Student: The target is a STAS domain-containing protein from Desulfobacterales: MEISVLQEKDTVYFVVGGDIDERGADMLTNQFRELTVKAAVTNLILDFKSVAYIGSSGIGAIILFYKKLAQSGGSISIRNVSKEIYDLLSDLDINKIIRIYSA

The starting nanobody, numbered sequentially, is: QVKLQESGGGLVQPGGSLRLSCASSVPVVEALAVGWYRQAPGKQRELVAGILMFGSLKYADSVKGRFTISRDDAKNTVFLQMNSLTTEDTAVYYCNALRQVGRRAVRYWGQGTQVTVSS

In silico complex, binder last:
Amino acid sequence: MEISVLQEKDTVYFVVGGDIDERGADMLTNQFRELTVKAAVTNLILDFKSVAYIGSSGIGAIILFYKKLAQSGGSISIRNVSKEIYDLLSDLDINKIIRIYSA
Amino acid sequence: QVKLQESGGGLVQPGGSLRLSCASSVPVVEALAVGWYRQAPGKQRELVAGILMFGSLKYADSVKGRFTISRDDAKNTVFLQMNSLTTEDTAVYYCNALRQVGRRAVRYWGQGTQVTVSS
């Protein structure tokens, strides 16, 4: 899995290339930690265009990002989500706290 | 192979109570979600209650305040306490678990247990 980081003003994009298994979740969490140490982040957008799979560790990481950003008034959203992942996240009510956009 | 077995259904008068149990052949604590769905004749299957992977509880509006979902992780069992039953609660009740299997989230269903509320 690869993570490309793009920034436009107060919005940061994590463009995720690959599966978000246990290792992928650790990589996302490490990238998020580095980001928050260096600067205040207002909006984080995860791009799942190249993501076919997300496991429980990845879902846990996304919820952690939500909680951490909400403490400082920031937000997280997810873009380009496949139908399978959209349905999974909706079944777990993640769409009630994080805005999720289909491809 | 995951197996879910419901019990506790039956015939009950309006205003009565029933407790459904669902025994799981695998650890309930490892599921992404566990819960109960129901299907009345001629209707689509609907969510009744669920326990999601981070402990949050979910109830259909029609059962809030009357039904309580719980689980016993040591016994791998999920329960549905149903109070103040009405004829509108008549349905087949299905235990459900959403589990990670390899690279997929897979839903498992029990065979169902009939609940009939009538005078």

Tutor: All structures and binding effects here are computational predictions, not experimental measurements.

Student: Are the replacements K58D and A105V likely to reinforce the interaction?

Tutor: No, they likely undermine it badly. Binder K58 forms a salt bridge with target D93, and binder A105 rests on target L88. The variant has no reliable pose, perhaps because D58 would repel D93. The start remains the template, our best design so far, until a step beats it.

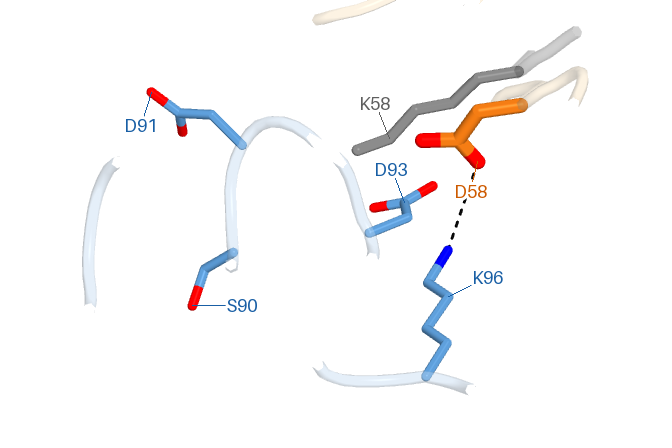
K58D near target D93 and K96, with old side chains gray, new ones orange and target residues blue. Dashes in these pictures mark polar contacts in a single prediction; the description keeps to bonds found in a majority of the models.

Student: Does L52E with R107N improve on the template?

Tutor: No, predicted binding declines sharply. Binder L52 lies against target L92 and D93, while binder R107 pairs with target D91. Adding an acid and removing a positive charge plausibly suits this acidic patch poorly, and no convincing pose emerges.

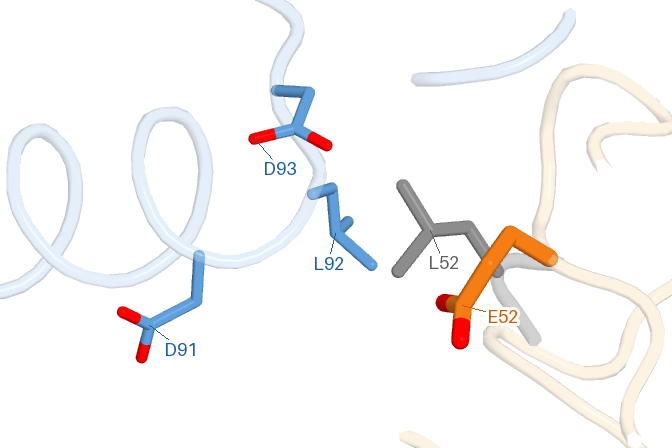
L52E beside target D91, L92 and D93.

Student: How do A33V and L52H affect the favourability of binding?

Tutor: It goes down in the prediction. Binder V33 grazes target D91 and L92, where alanine grazed only L92. Binder H52 keeps leucine's contacts and adds a hydrogen bond to target D93. The contacts don't explain the loss.

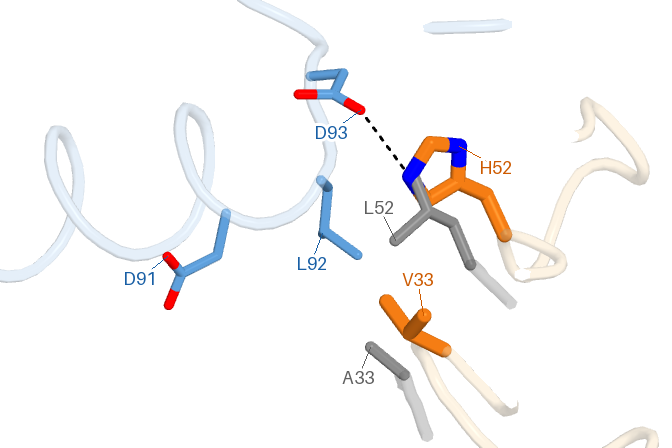
L52H and A33V near target D91, L92 and D93.

Student: Is the M53L, S56K variant a stronger or weaker binder?

Tutor: Stronger, as modelled, so it becomes the template. Binder L53 sits on target S56, I59 and L92, as methionine did. The binder's position 56, previously without steady contact, now makes a salt bridge to target D93, and binder F54 gains contact with target I59. Better packing or charge pairing could be responsible.

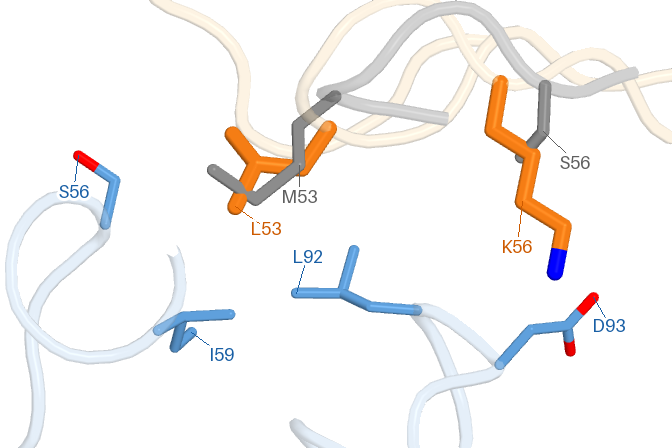
M53L and S56K with target S56, I59, L92 and D93.

Student: Do L52I and F54Y push affinity up or down?

Tutor: Far down, by prediction, with no dependable pose. Binder L52 covers target L92 and D93, and binder F54 covers target I59, G60 and I63. Isoleucine branches closer to the backbone and tyrosine adds a hydroxyl; either might spoil a close fit.

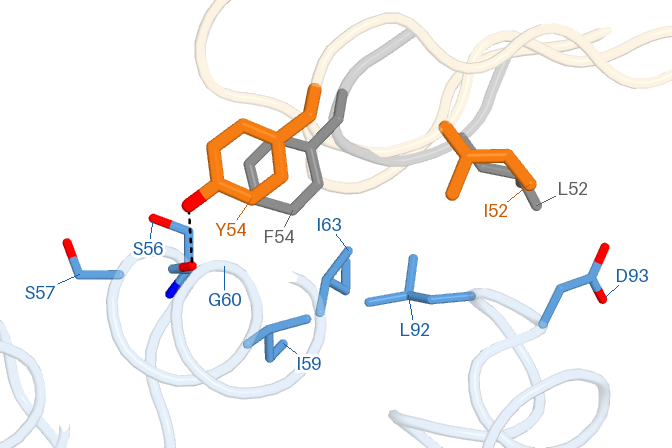
F54Y and L52I near target I59, G60, I63 and L92.

Student: Are F54T and Q100D likely to strengthen the interaction?

Tutor: No, they likely weaken it greatly, leaving the pose uncertain. In the template, binder Q100 leans on target Y53. Threonine may be too small to replace binder F54 on the target's nonpolar helix face, but the effects aren't separable.

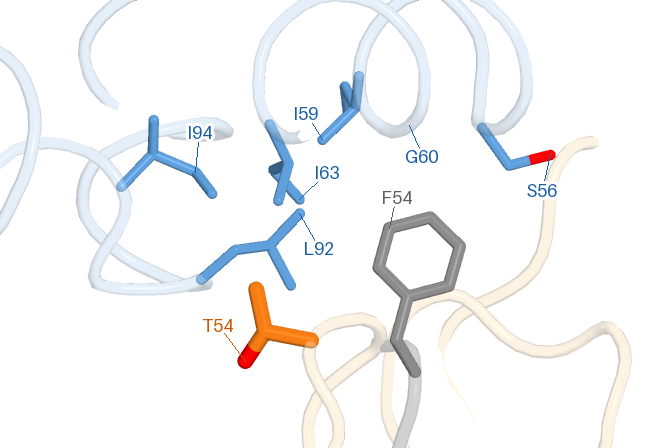
F54T facing target I59, G60 and I63.

Student: Does L53Y with R103Y improve binding?

Tutor: No, computed binding falls steeply, without a trustworthy pose. Tyrosine may crowd binder L53's place among target S56, I59 and L92. Binder R103 lies on target Y53 and pairs with target D19, a salt bridge tyrosine cannot make.

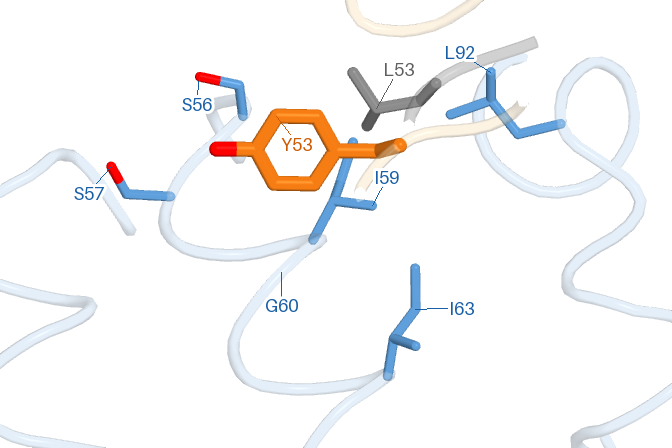
L53Y among target S56, I59 and L92.

Student: What do L52W and K58D do to the favourability of binding?

Tutor: It drops heavily in the model, and no pose is convincing. Binder L52 and K58 both touch target D93, so the step puts a bulky ring and a like charge beside that acid. Either could be disruptive.

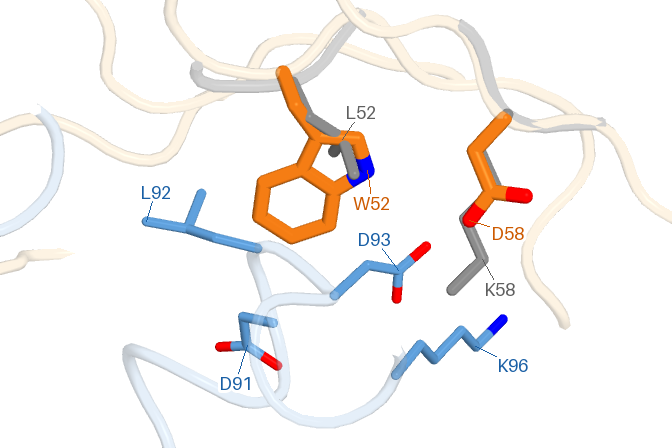
L52W and K58D overlaid on the template's pose, near target L92, D93 and K96.

Student: Stronger or weaker with R103Y and R107I?

Tutor: Much weaker, predictions suggest. These binder arginines pair with target D19 and D91, respectively. Neutral side chains cannot keep those salt bridges, which may be why the variant finds no reliable placement.

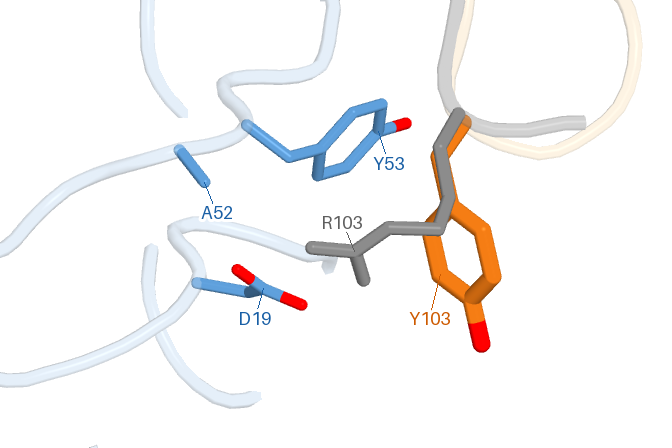
R103Y overlaid on the template's pose, near target D19 and Y53.

Student: Which way do L53H and K58Q move affinity?

Tutor: Sharply down, as computed, with the pose unresolved. Histidine brings polarity to binder L53's largely nonpolar site. Glutamine relieves binder K58's proximity to positively charged target K96, but gives up the salt bridge to target D93, possibly a poor trade.

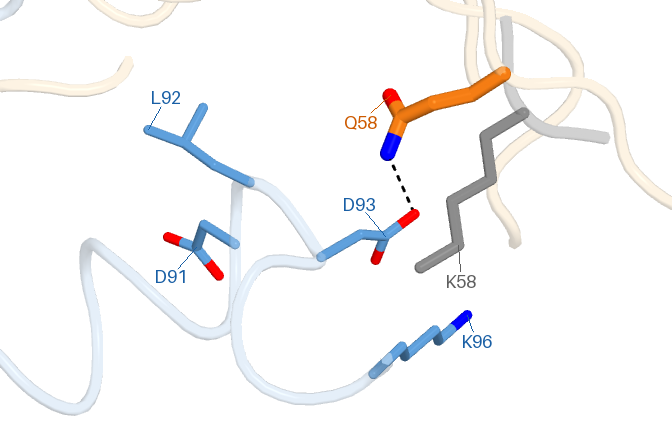
K58Q near target D93 and K96.

Student: Should F54S and A105L reinforce the interaction?

Tutor: No, they are expected to undermine it severely, and no credible pose remains. Serine removes the binder's ring from target I59, G60 and I63. Binder A105 only brushes target L88 in this template, though leucine might not fit there.

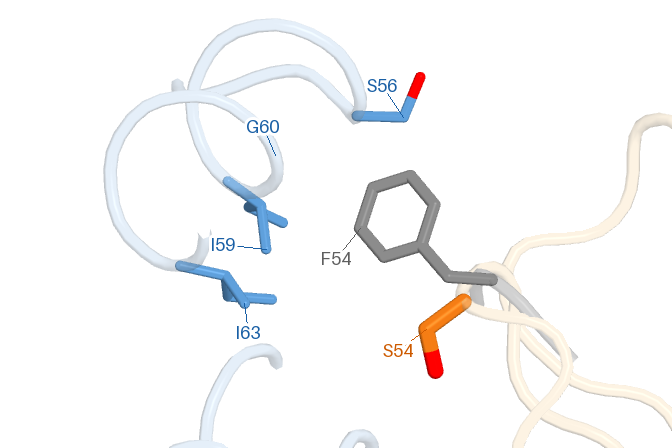
F54S overlaid on the template's pose, facing target I59, G60 and I63.

Student: Is binding improved by F54M and R103T?

Tutor: No, it declines greatly in the prediction, leaving no clear pose. Methionine is nonpolar but lacks binder F54's flat ring, which may suit the surface over target G60. Threonine also forfeits binder R103's pairing with target D19, so the cause is ambiguous.

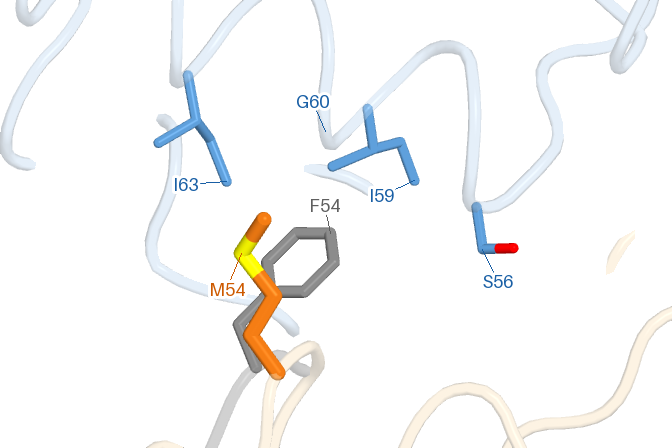
F54M against target I59, G60 and I63.

Student: How does favourability respond to G102E and R104K?

Tutor: It goes up in the model, giving a new template. Binder G102 brushed target Y53, but neither new residue makes steady contact. Instead, binder Q100 gains hydrogen bonds to target Y53 and the I54 backbone, and binder R103 adds a salt bridge to target D21. The replacements may help indirectly, by repositioning the CDR3 loop.

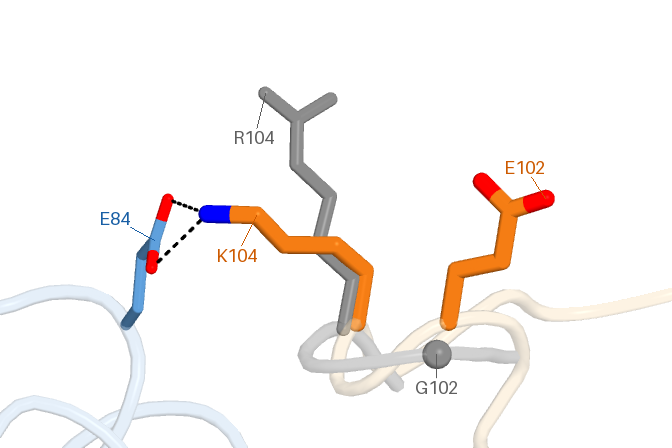
R104K and G102E, shown with target E84.

Student: Do L32Y and Q100D make a stronger or weaker binder?

Tutor: A stronger one, by prediction, and both join the template. Binder L32 only skimmed target S56, L88 and L92; tyrosine packs against them and hydrogen-bonds to the target's I54 backbone. Binder D100 loses glutamine's bond to that backbone but keeps its packing and hydrogen bond with target Y53. Since Q100D is tolerated here, F54T looks the likelier culprit in their earlier pairing, although the template has changed.

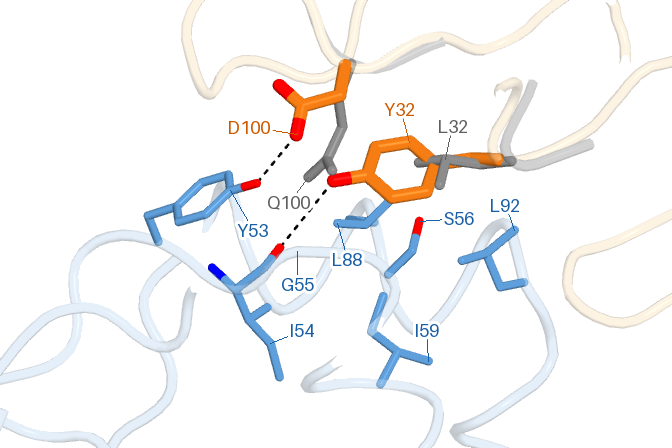
L32Y and Q100D with target Y53, I54, S56, L88 and L92.

Student: Does affinity rise or fall with A33D and L52F?

Tutor: Predicted affinity falls a long way, with no secure pose. Binder A33 just reaches target L92, so aspartate would bring negative charge near that leucine and its acidic neighbours. Phenylalanine may also be the wrong shape for binder L52's site on target L92 and D93.

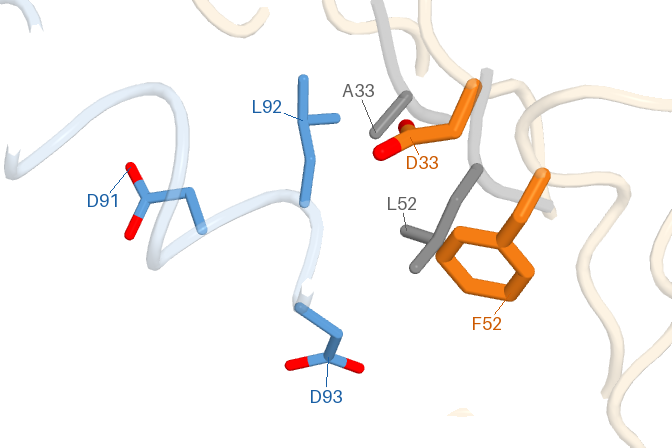
L52F and A33D near target D91, L92 and D93.

Student: Are Y32L and K56L likely to reinforce binding?

Tutor: No, they likely weaken it. Binder L32 loses tyrosine's hydrogen bond to target I54 and its close packing. Binder K56 only grazes target D93 in this template, and leucine grazes L92 and D93, so the lost tyrosine seems the more plausible cause.

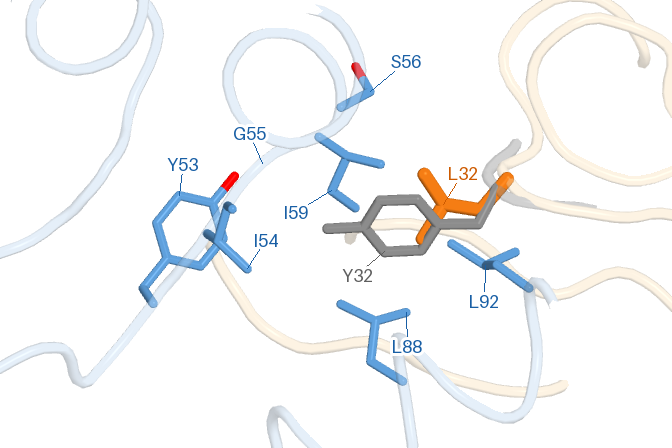
Y32L near target I54, S56, L88 and L92.

Student: Does the L98P, D100G version bind better?

Tutor: No, modelled binding is far poorer, and the pose is uncertain. Binder L98 rests on target D91, and glycine removes the side chain with which binder D100 holds target Y53. Proline's rigidity and glycine's flexibility could also distort CDR3.

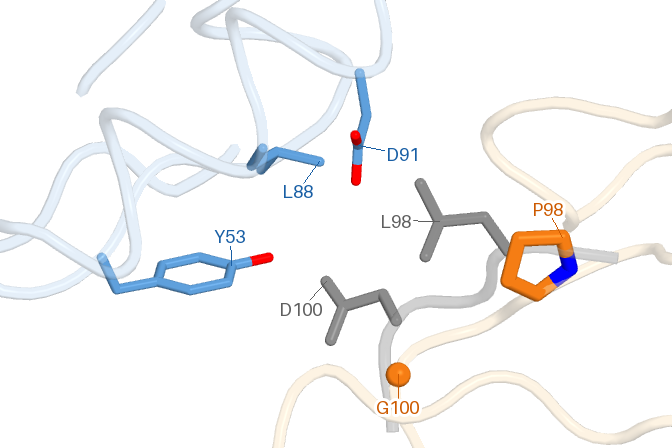
D100G and L98P overlaid on the template's pose, near target Y53, L88 and D91.

Student: How do Y32L and L53M affect favourability?

Tutor: It goes down, as computed. Binder L32 again makes only glancing contacts, without the bond to target I54. Binder M53 keeps leucine's partners, but binder F54 loses contact with target I59. Both Y32L steps point to tyrosine's value, though neither isolates it.

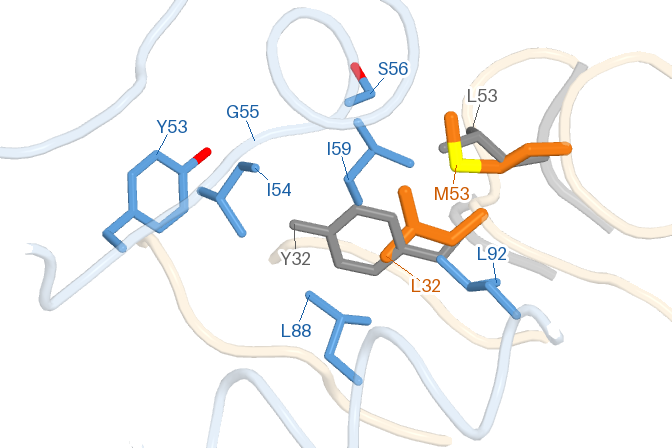
Y32L and L53M with target I54, S56, I59, L88 and L92.

Student: Is the L53F, R103V variant stronger or weaker?

Tutor: Much weaker in the prediction, with no dependable pose. A ring may overfill binder L53's site by target I59 and L92, while valine cannot replace binder R103's salt bridges to target D19 and D21.

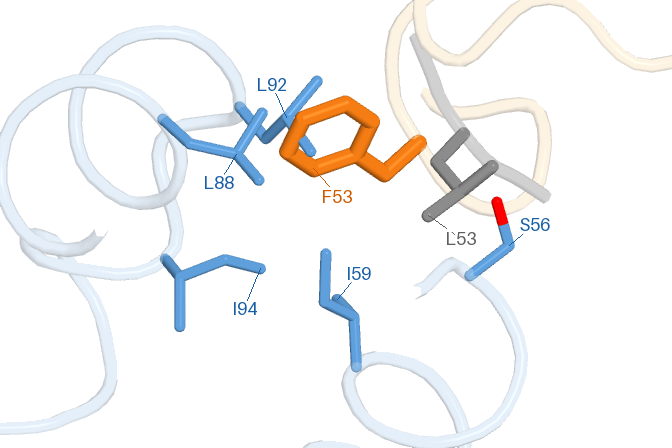
L53F overlaid on the template's pose, near target S56, I59 and L92.

Student: Which design is best overall?

Tutor: The one carrying L32Y, M53L, S56K, Q100D, G102E and R104K, predicted to bind far better than the start, with a confidently modelled interface: QVKLQESGGGLVQPGGSLRLSCASSVPVVEAYAVGWYRQAPGKQRELVAGILLFGKLKYADSVKGRFTISRDDAKNTVFLQMNSLTTEDTAVYYCNALRDVERKAVRYWGQGTQVTVSS

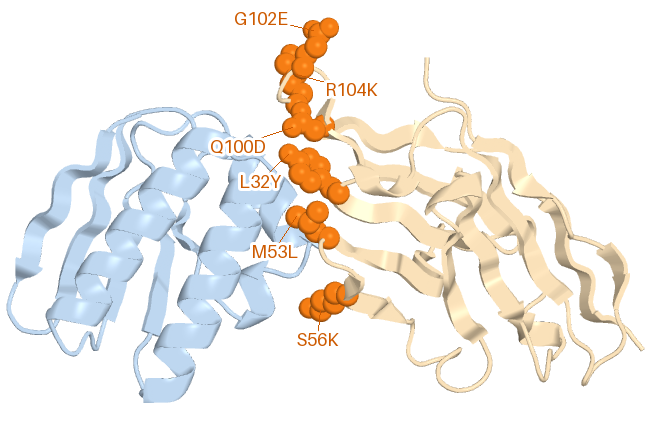
The final complex, with the target pale blue, the binder pale orange and side chains changed from the start as orange spheres.

Student: What does this target want from a binder?

Tutor: The predictions favour a closely fitted nonpolar centre: binder L52 and L53 on target L92, and binder F54 over target I59, G60 and I63. Binder Y32 adds both packing and a hydrogen bond to the target's I54 backbone, while binder L98 rests on target D91 and binder D100 hydrogen-bonds to target Y53. Around these, they favour positive charges facing the target's acids: binder K58 with D93, R107 with D91, and R103 with D19 and D21.

They disfavour removing those charges, adding acids near target D91 and D93, putting rings at binder 52 or 53, replacing binder F54, and pairing proline at binder 98 with glycine at 100. Because every step combines replacements, these preferences for individual positions remain inferences.